# Changing a minibinder against beta-hydroxyacyl-ACP dehydratase

The target is beta-hydroxyacyl-ACP dehydratase from a Candidatus Woesearchaeota archaeon.

Target sequence: MSLIPAIDNLRNQDGSLDADKIEQIIPYHRPFLLIEKILFLDKNKLTAVKHLNKDDFFFNGHFTDFPIMPVSMMIEGLGQAATLLIRYNIEQNLPKYVLAHKIQSHNELEVLAHKANDLVLNKPSFPGNTLRYEINLVEIDERRATLFGRIIKETKKIVDGSERITDEEIGQVKLVFGIVNRKEFRNRGLKR

Starting binder: SDDFEVEYFVSSPNSPEKKISEEELKELTKDNPFAKHFALFVFEDGKDFFKDFFGDFDEDDSELDVDIKSGGKTFKFIFRK

Structure prediction before any mutation:
Amino acid sequence: MSLIPAIDNLRNQDGSLDADKIEQIIPYHRPFLLIEKILFLDKNKLTAVKHLNKDDFFFNGHFTDFPIMPVSMMIEGLGQAATLLIRYNIEQNLPKYVLAHKIQSHNELEVLAHKANDLVLNKPSFPGNTLRYEINLVEIDERRATLFGRIIKETKKIVDGSERITDEEIGQVKLVFGIVNRKEFRNRGLKR
Amino acid sequence: SDDFEVEYFVSSPNSPEKKISEEELKELTKDNPFAKHFALFVFEDGKDFFKDFFGDFDEDDSELDVDIKSGGKTFKFIFRK
Repeated sequence: MSLIPAIDNLRNQDGSLDADKIEQIIPYHRPFLLIEKILFLDKNKLTAVKHLNKDDFFFNGHFTDFPIMPVSMMIEGLGQAATLLIRYNIEQNLPKYVLAHKIQSHNELEVLAHKANDLVLNKPSFPGNTLRYEINLVEIDERRATLFGRIIKETKKIVDGSERITDEEIGQVKLVFGIVNRKEFRNRGLKR
Repeated sequence: SDDFEVEYFVSSPNSPEKKISEEELKELTKDNPFAKHFALFVFEDGKDFFKDFFGDFDEDDSELDVDIKSGGKTFKFIFRK
């Protein structure tokens, strides 16, 4: 049985990744997948987008006559994007992880959020907006990764009869993730 | 009982950061949908979100610091385990 396909083999011709391919890389599936396309990916950075639709599940009842994207869902989207960049780096340097964790495949690792520091959010987001997550790798080793994330809001407006798109940075964060052996992590939780 | 705490602070360009109560936060955010929305989330679901988002590491140092900047004020939320 083959492992998760190499990420570079999942790309479109232009290097992007669509949602069905993202779902093969990180353990999130629609409707809980909060990044719908990877526009850019290399070892150092990732650009992801999510278009906010009025029918997205997180707008139901939030709020009945004033739909606002929950801050928790923005944090989750940042985390999903960061996880994908970490998975790419693990794959690109797999022998280092095989040795450190005594594994055969990066499928045997869990990538878990540990800290989210200096998170600043200064604008809400609404249906019709597009969120662009810009994730930069700060450092990574066999057990930890540190990333910096930015959230850019794209808004379409009609100005003098013409459609225009404006970009605005609405948030930033420092994220720290742990990289752990799945069996060892689960065994610690089950020893009771 | 709870594995972590949430503390609330407010500041503005003309006022230094001040620790505030839950009731003060509700009053200060009542006319600010963005800040109000996050405050309500924290009051009702914040503990479960923190637990679900972060892994259960041996170290007791997981944390989330959030600044919501809106209406000329900064509302800071500090989750500590």

Every structure and change in binding described here is a computed prediction, not a measurement.

## Phenylalanine 57 to glutamate, lysine 69 to phenylalanine

Q: The binder's loop residue Phe57 touches target Leu112, His114 and Gly178. Its strand residue Lys69 meets target Val120 and Asn122 and pairs backbones with Leu121. How does this candidate compare with the start?

A: It is predicted to be strongly deleterious, with no reliable placement on the target. Putting a charge beside Leu112 may be costly, though either change could be responsible.

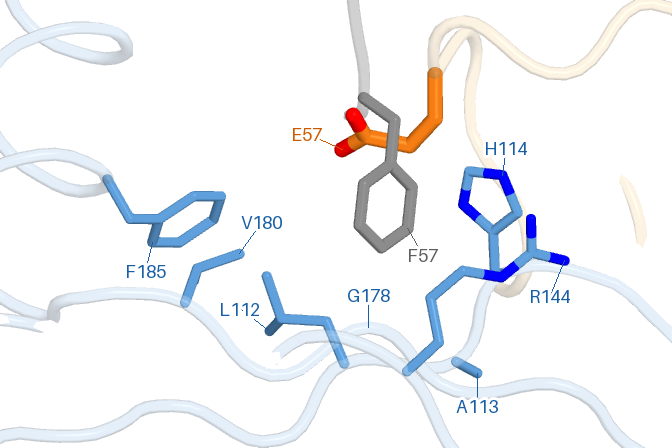
Phenylalanine 57 to glutamate near target Leu112 and His114, with old side chains gray, new ones orange and target residues blue. Throughout, dashed lines are the polar contacts of just the one model drawn; the description keeps to bonds found in a majority of the models.

## Phenylalanine 34 to tryptophan, histidine 37 to serine

Q: In the binder's second helix, Phe34 rests on target Val71 and Leu121 through Pro124, and His37 on Phe63. What happens when one grows and the other shrinks?

A: The pair is predicted to be neutral, so the start remains the current lead. Trp34 trades target Asn122 for Ile68, while Ser37 keeps Phe63 and hydrogen-bonds to His62. Gains and losses may balance.

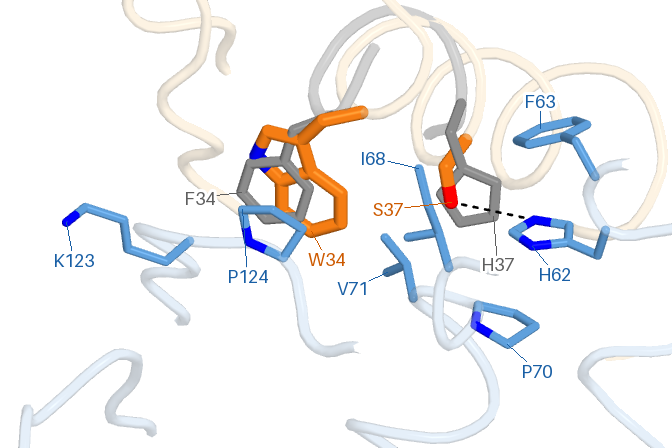
Phenylalanine 34 to tryptophan and histidine 37 to serine, near target Phe63 and Pro124.

## Histidine 37 to glutamine, aspartate 45 to histidine

Q: Binder His37 touches only target Phe63, and Asp45, on the same helix, has no lasting contact. What follows?

A: This candidate comes out far ahead in the prediction and becomes the current lead. Gln37 touches target His62, Phe63 and Ile68 and hydrogen-bonds to the backbone of Met69 and Val71. His45 makes no steady contact, so glutamine's amide is the likelier cause, although it is not tested alone.

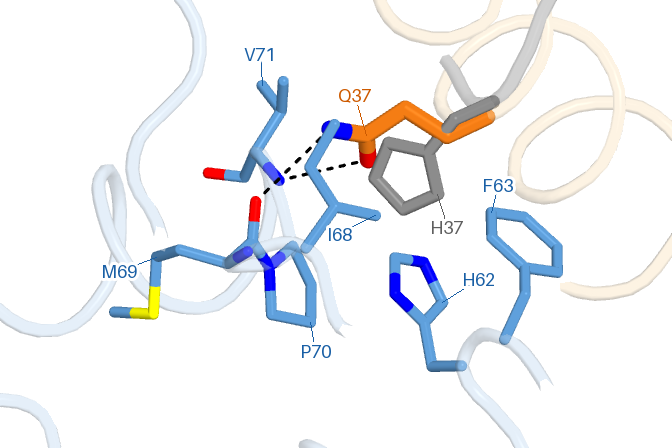
Histidine 37 to glutamine, near target Met69 and Val71.

## Phenylalanine 34 to glutamate, phenylalanine 49 to methionine

Q: Binder Phe34 covers target Leu121 through Pro124, while helical Phe49 lies against Ser72, Ile75 and Glu76. Can both rings be replaced?

A: A much weaker binder is expected, and no dependable complex emerges. Glutamate probably suits the leucine and proline surface poorly, and methionine lacks a ring's flat face.

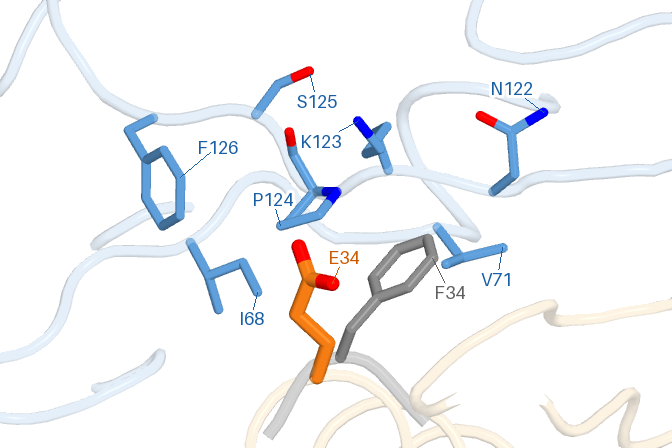
Phenylalanine 34 to glutamate, near target Lys123 and Pro124.

## Glutamine 37 to asparagine, phenylalanine 49 to leucine

Q: Binder Gln37 bonds to the target backbone at Met69 and Val71, and Phe49 touches Ser72, Ile75 and Glu76. How do smaller relatives fare?

A: They fall far behind in the prediction. Asn37 retains only target Phe63, and Leu49 only Ser72. Both seem to lack reach: asparagine offers the same amide as glutamine, but one carbon short.

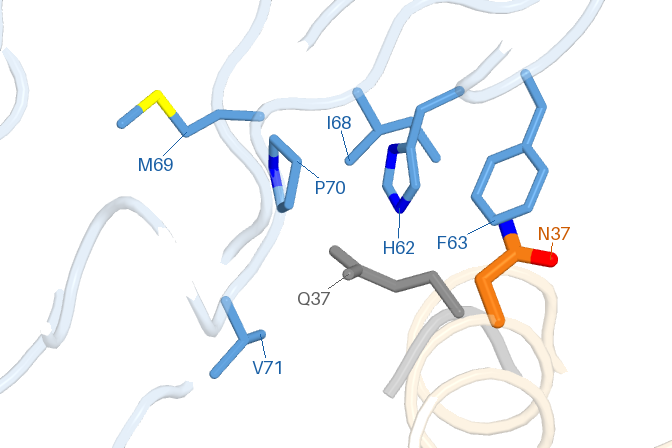
Glutamine 37 to asparagine, near target Phe63 and Met69.

## Aspartate 61 to methionine, isoleucine 68 to alanine

Q: The binder's loop residue Asp61 grazes target His114 and Lys115, and its strand residue Ile68 contacts target Val71 and Leu121. What is the effect?

A: The prediction is strongly deleterious, leaving the binding arrangement uncertain. Alanine may leave a hydrophobic gap, while methionine removes a negative charge near target Lys115.

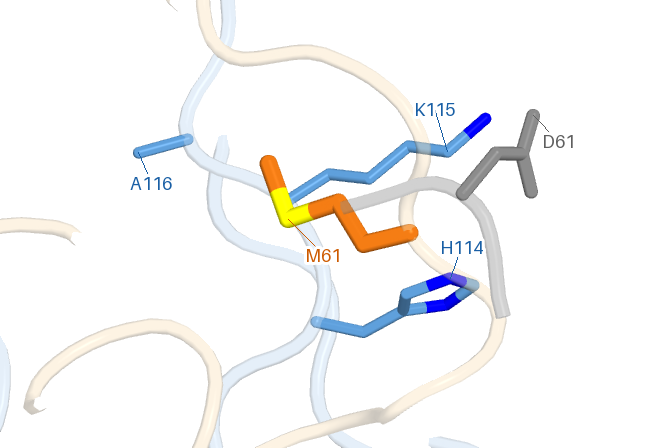
Aspartate 61 to methionine, near target His114 and Lys115.

## Lysine 47 to glutamate, serine 62 to asparagine, aspartate 67 to threonine

Q: The binder's helical Lys47 has no steady partner. On its strand, Ser62 hydrogen-bonds to target His114's backbone, and Asp67 touches Val120 and pairs with Leu119 and Leu121. Do these changes matter?

A: Together they are predicted to be neutral and are not kept. Glu47 has no partner either, and Asn62 and Thr67 preserve the hydrogen bonds. Backbone pairing can accommodate different side chains, which may explain the tolerance.

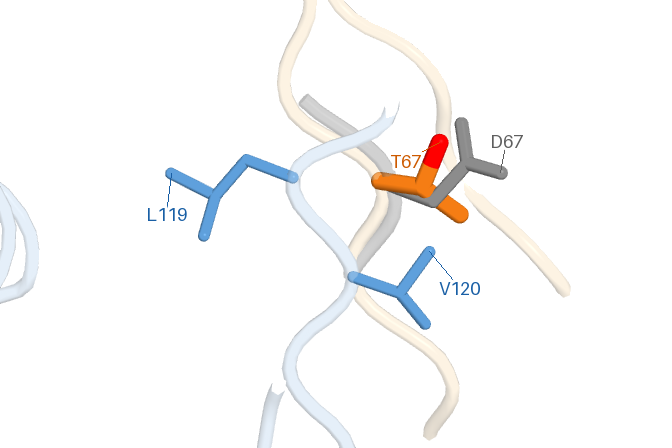
Aspartate 67 to threonine, near target Leu119 and Val120.

## Phenylalanine 41 to valine, phenylalanine 57 to isoleucine

Q: The binder's helical Phe41 touches target Ser72, and Phe57 touches Leu112. What do branched side chains do here?

A: This candidate is expected to bind far more weakly. Ile57 keeps target Leu112 and adds His114 and Phe185, but Val41 loses steady contact, and binder Phe53 loses target Glu76 and Gly79. Valine may be too short to support the helix against the target.

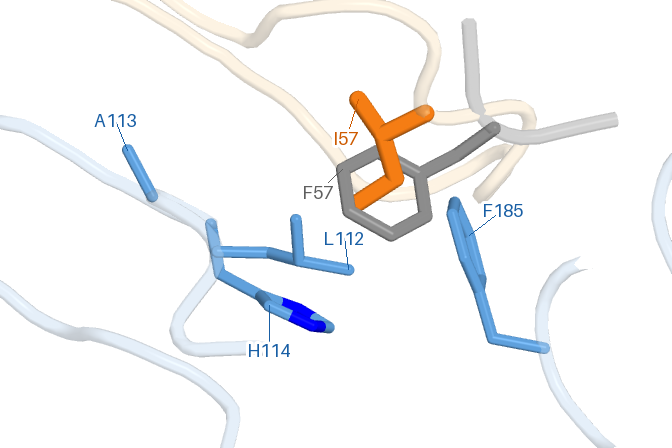
Phenylalanine 57 to isoleucine, near target Leu112 and Phe185.

## Phenylalanine 41 to methionine, phenylalanine 54 to leucine, lysine 69 to phenylalanine

Q: Binder Phe41 meets target Ser72, loop residue Phe54 lies along Ala113 through Lys115, and Lys69 along Val120 through Asn122. How does this combination do?

A: It trails far behind in the prediction, without a trustworthy fit. Losing two rings may loosen the packing, but the three effects cannot be separated.

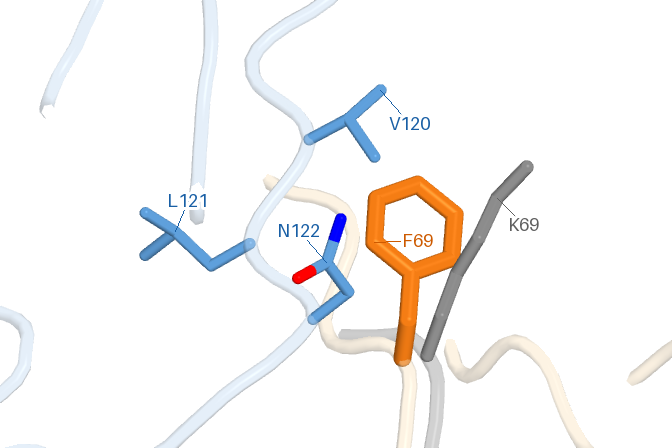
Lysine 69 to phenylalanine, near target Val120 and Asn122.

## Phenylalanine 34 to valine, aspartate 65 to tyrosine

Q: Binder Phe34 covers target Leu121 through Pro124. Strand residue Asp65 pairs backbones with target Ala116 and Leu119, close to the like-charged Asp118. What results?

A: The changes are predicted to be strongly deleterious, and the binder finds no clear position. Any relief of charge repulsion is apparently outweighed, perhaps because valine cannot cover what a ring does.

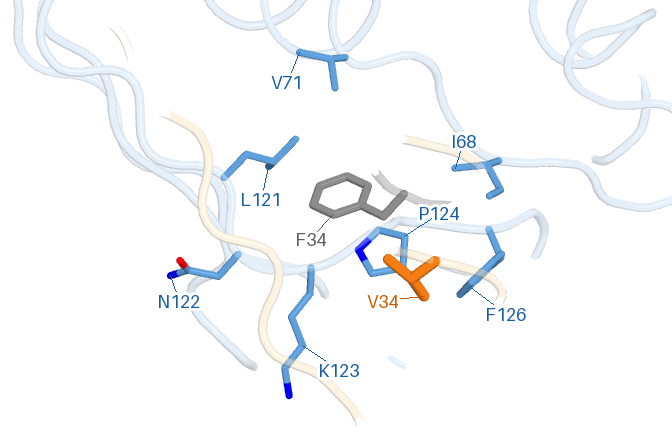
Phenylalanine 34 to valine, near target Leu121 and Pro124.

## Proline 33 to valine, aspartate 67 to phenylalanine

Q: The binder's helical Pro33 touches target Phe66, and Asp67 lies against Val120 while pairing with Leu119 and Leu121. How does the candidate fare?

A: It is expected to be a stronger binder and becomes the current lead. Val33 still touches target Phe66, while Phe67 keeps the pairing and contacts both Asp118 and Val120. A ring may cover this strand better than aspartate or threonine, though Val33 could also contribute.

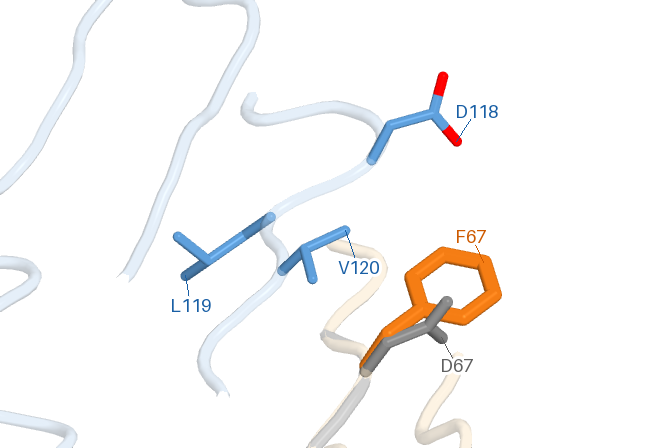
Aspartate 67 to phenylalanine, near target Asp118 and Val120.

## Phenylalanine 49 to isoleucine, aspartate 60 to glutamate, leucine 64 to alanine

Q: Binder Phe49 contacts target Ser72 and Ile75, loop residue Asp60 touches His114, and strand residue Leu64 brushes Ala116. What is the outcome?

A: A much weaker binder is predicted, with no credible docking. All three candidates replacing Phe49 fare badly, suggesting that its ring matters, although each carries other changes.

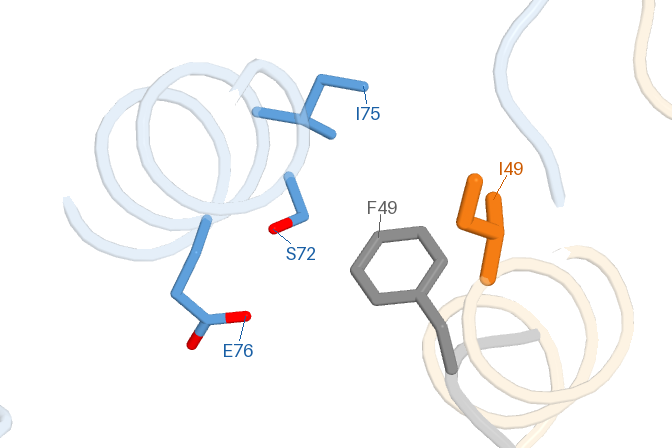
Phenylalanine 49 to isoleucine, near target Ser72 and Ile75.

## Lysine 51 to aspartate, serine 62 to asparagine, lysine 69 to valine

Q: The binder's helical Lys51 has no lasting contact, Ser62 bonds to target His114, and Lys69 runs along Val120 through Asn122. Where does this candidate land?

A: It comes out ahead in the prediction and is the new current lead. Asp51 has no steady partner, Asn62 keeps its bond, and Val69 retains target Leu121 and Asn122. Binder Asp58 gains a salt bridge to target Arg188. Valine's preference for strands may help, as may the added negative charge, but the contacts single out no change.

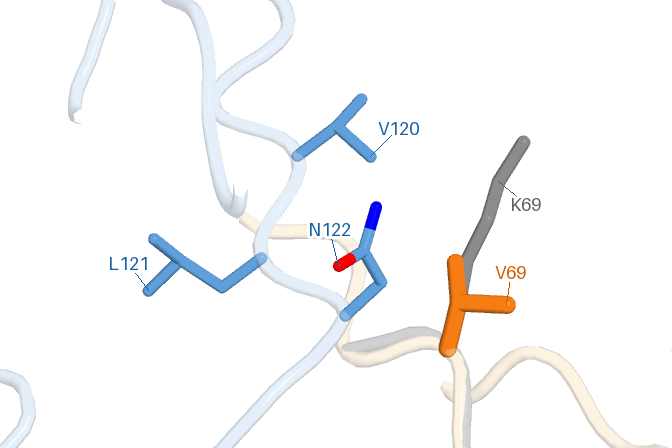
Lysine 69 to valine, near target Leu121 and Asn122.

## Phenylalanine 54 to leucine, aspartate 56 to methionine

Q: In the binder's loop, Phe54 spans target Ala113 through Ala116, and Asp56 only skims Phe185. What do these replacements bring?

A: They are predicted to be highly deleterious, and no convincing complex forms. Leucine may underfill the space beside the target strand, or methionine may alter the loop's shape.

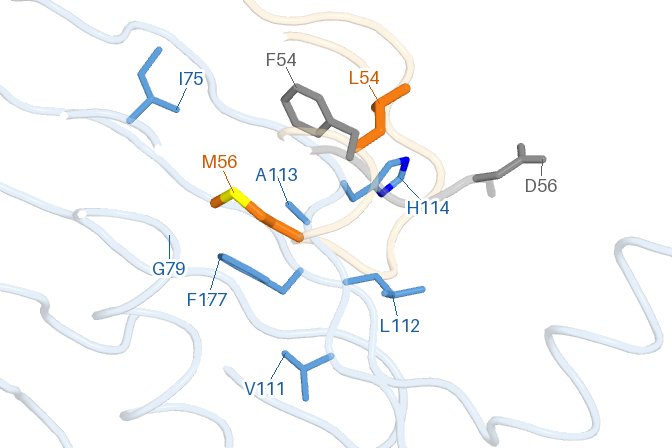
Phenylalanine 54 to leucine and aspartate 56 to methionine, near target Ala113 and His114.

## Glutamine 37 to isoleucine, phenylalanine 53 to tryptophan, valine 69 to histidine

Q: Binder Gln37 bonds to target Met69 and Val71, helical Phe53 sits against Ile75, Glu76, Gly79 and Ala113, and Val69 adjoins Leu121 and Asn122. What happens?

A: The candidate lands far behind in the prediction, its placement unresolved. Isoleucine cannot make glutamine's side-chain hydrogen bonds, and tryptophan may crowd the space between the target's helix and strand.

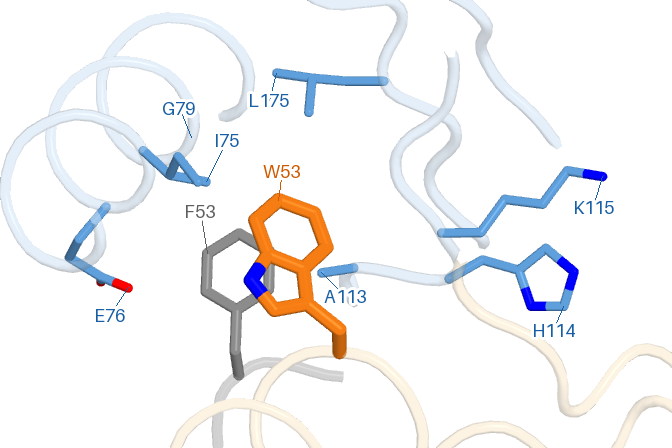
Phenylalanine 53 to tryptophan, near target Ile75 and Gly79.

## Phenylalanine 54 to glutamine, aspartate 58 to tryptophan, aspartate 65 to threonine

Q: Binder Phe54 spans target Ala113 through Ala116, loop residue Asp58 forms salt bridges with Arg188 and Arg192, and Asp65 bonds to Ala116, Asn117 and Leu119. How does this set compare?

A: Far weaker binding is expected, with no reliable structure for the complex. Giving up both a packing ring and a charge that complements two arginines is a plausible reason.

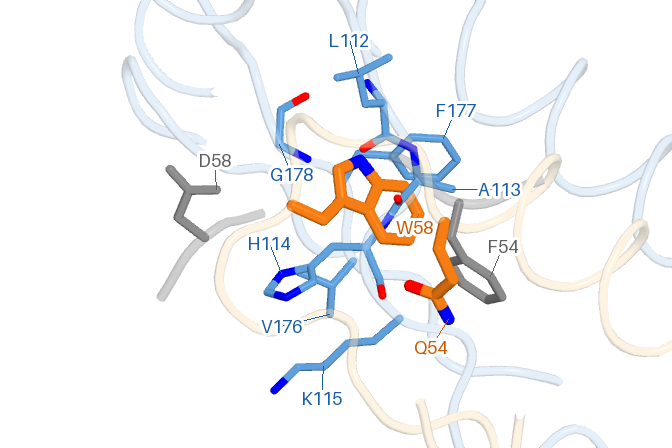
Phenylalanine 54 to glutamine and aspartate 58 to tryptophan, near target Leu112 and His114.

## Phenylalanine 38 to leucine, aspartate 60 to glutamine

Q: The binder's helical Phe38 touches target Val71, while Asp60 touches His114 and forms a salt bridge with Arg144. What is predicted?

A: The pair is predicted to be strongly deleterious. Leu38 and Gln60 still touch target Val71 and His114, respectively, but the salt bridge disappears. Binder Gln37 and Gly55 also lose hydrogen bonds to target Val71 and Ala113, suggesting a wider shift in fit.

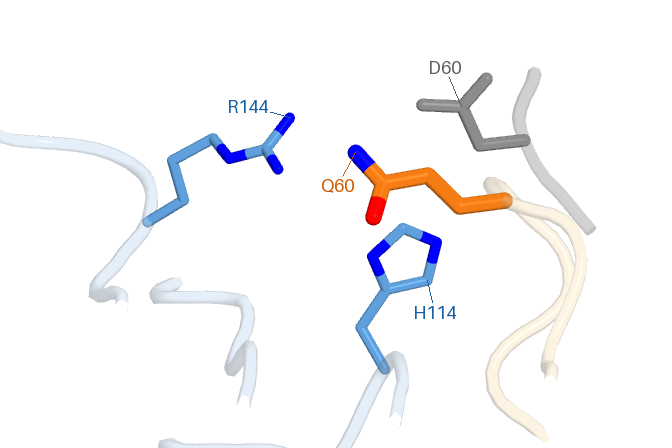
Aspartate 60 to glutamine, near target His114 and Arg144.

## What the target wants

The best design overall carries Val33, Gln37, His45, Asp51, Asn62, Phe67 and Val69. It has a confidently modelled interface and is predicted to be a much stronger binder than the start.

Final binder: SDDFEVEYFVSSPNSPEKKISEEELKELTKDNVFAKQFALFVFEHGKDFFDDFFGDFDEDDNELDVFIVSGGKTFKFIFRK

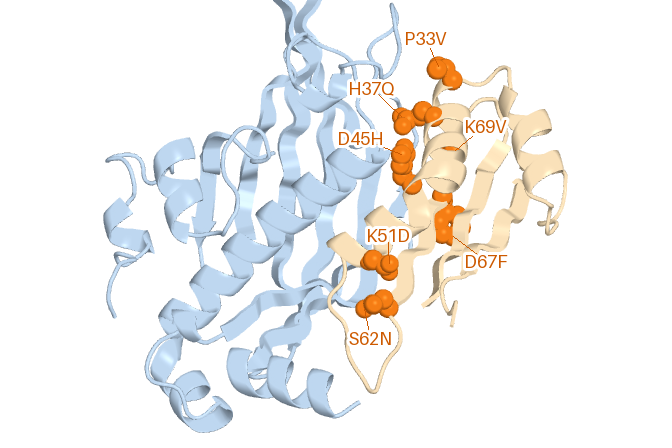
The final complex, with the target pale blue, the binder pale orange and changed side chains as orange spheres.

Because changes always come in groups, preferences at single positions are inferences. The predictions favor aromatic packing from binder Phe34, Phe38, Phe41, Phe49, Phe53, Phe54 and Phe57, chiefly against the target's helix around Val71 to Gly79 and its stretch from Leu112 to Pro124. At binder position 37 they favor glutamine, long and polar enough to bond to the target backbone at Met69 and Val71.

They also favor a binder strand, from 62 to 69, that pairs with the target's backbone and carries phenylalanine at 67, isoleucine at 68 and valine at 69. Aspartates at binder positions 58 and 60 complement target Arg188, Arg192 and Arg144.

The predictions argue against replacing the interface rings with smaller or charged side chains, shortening Gln37 to asparagine, or neutralizing those two loop aspartates.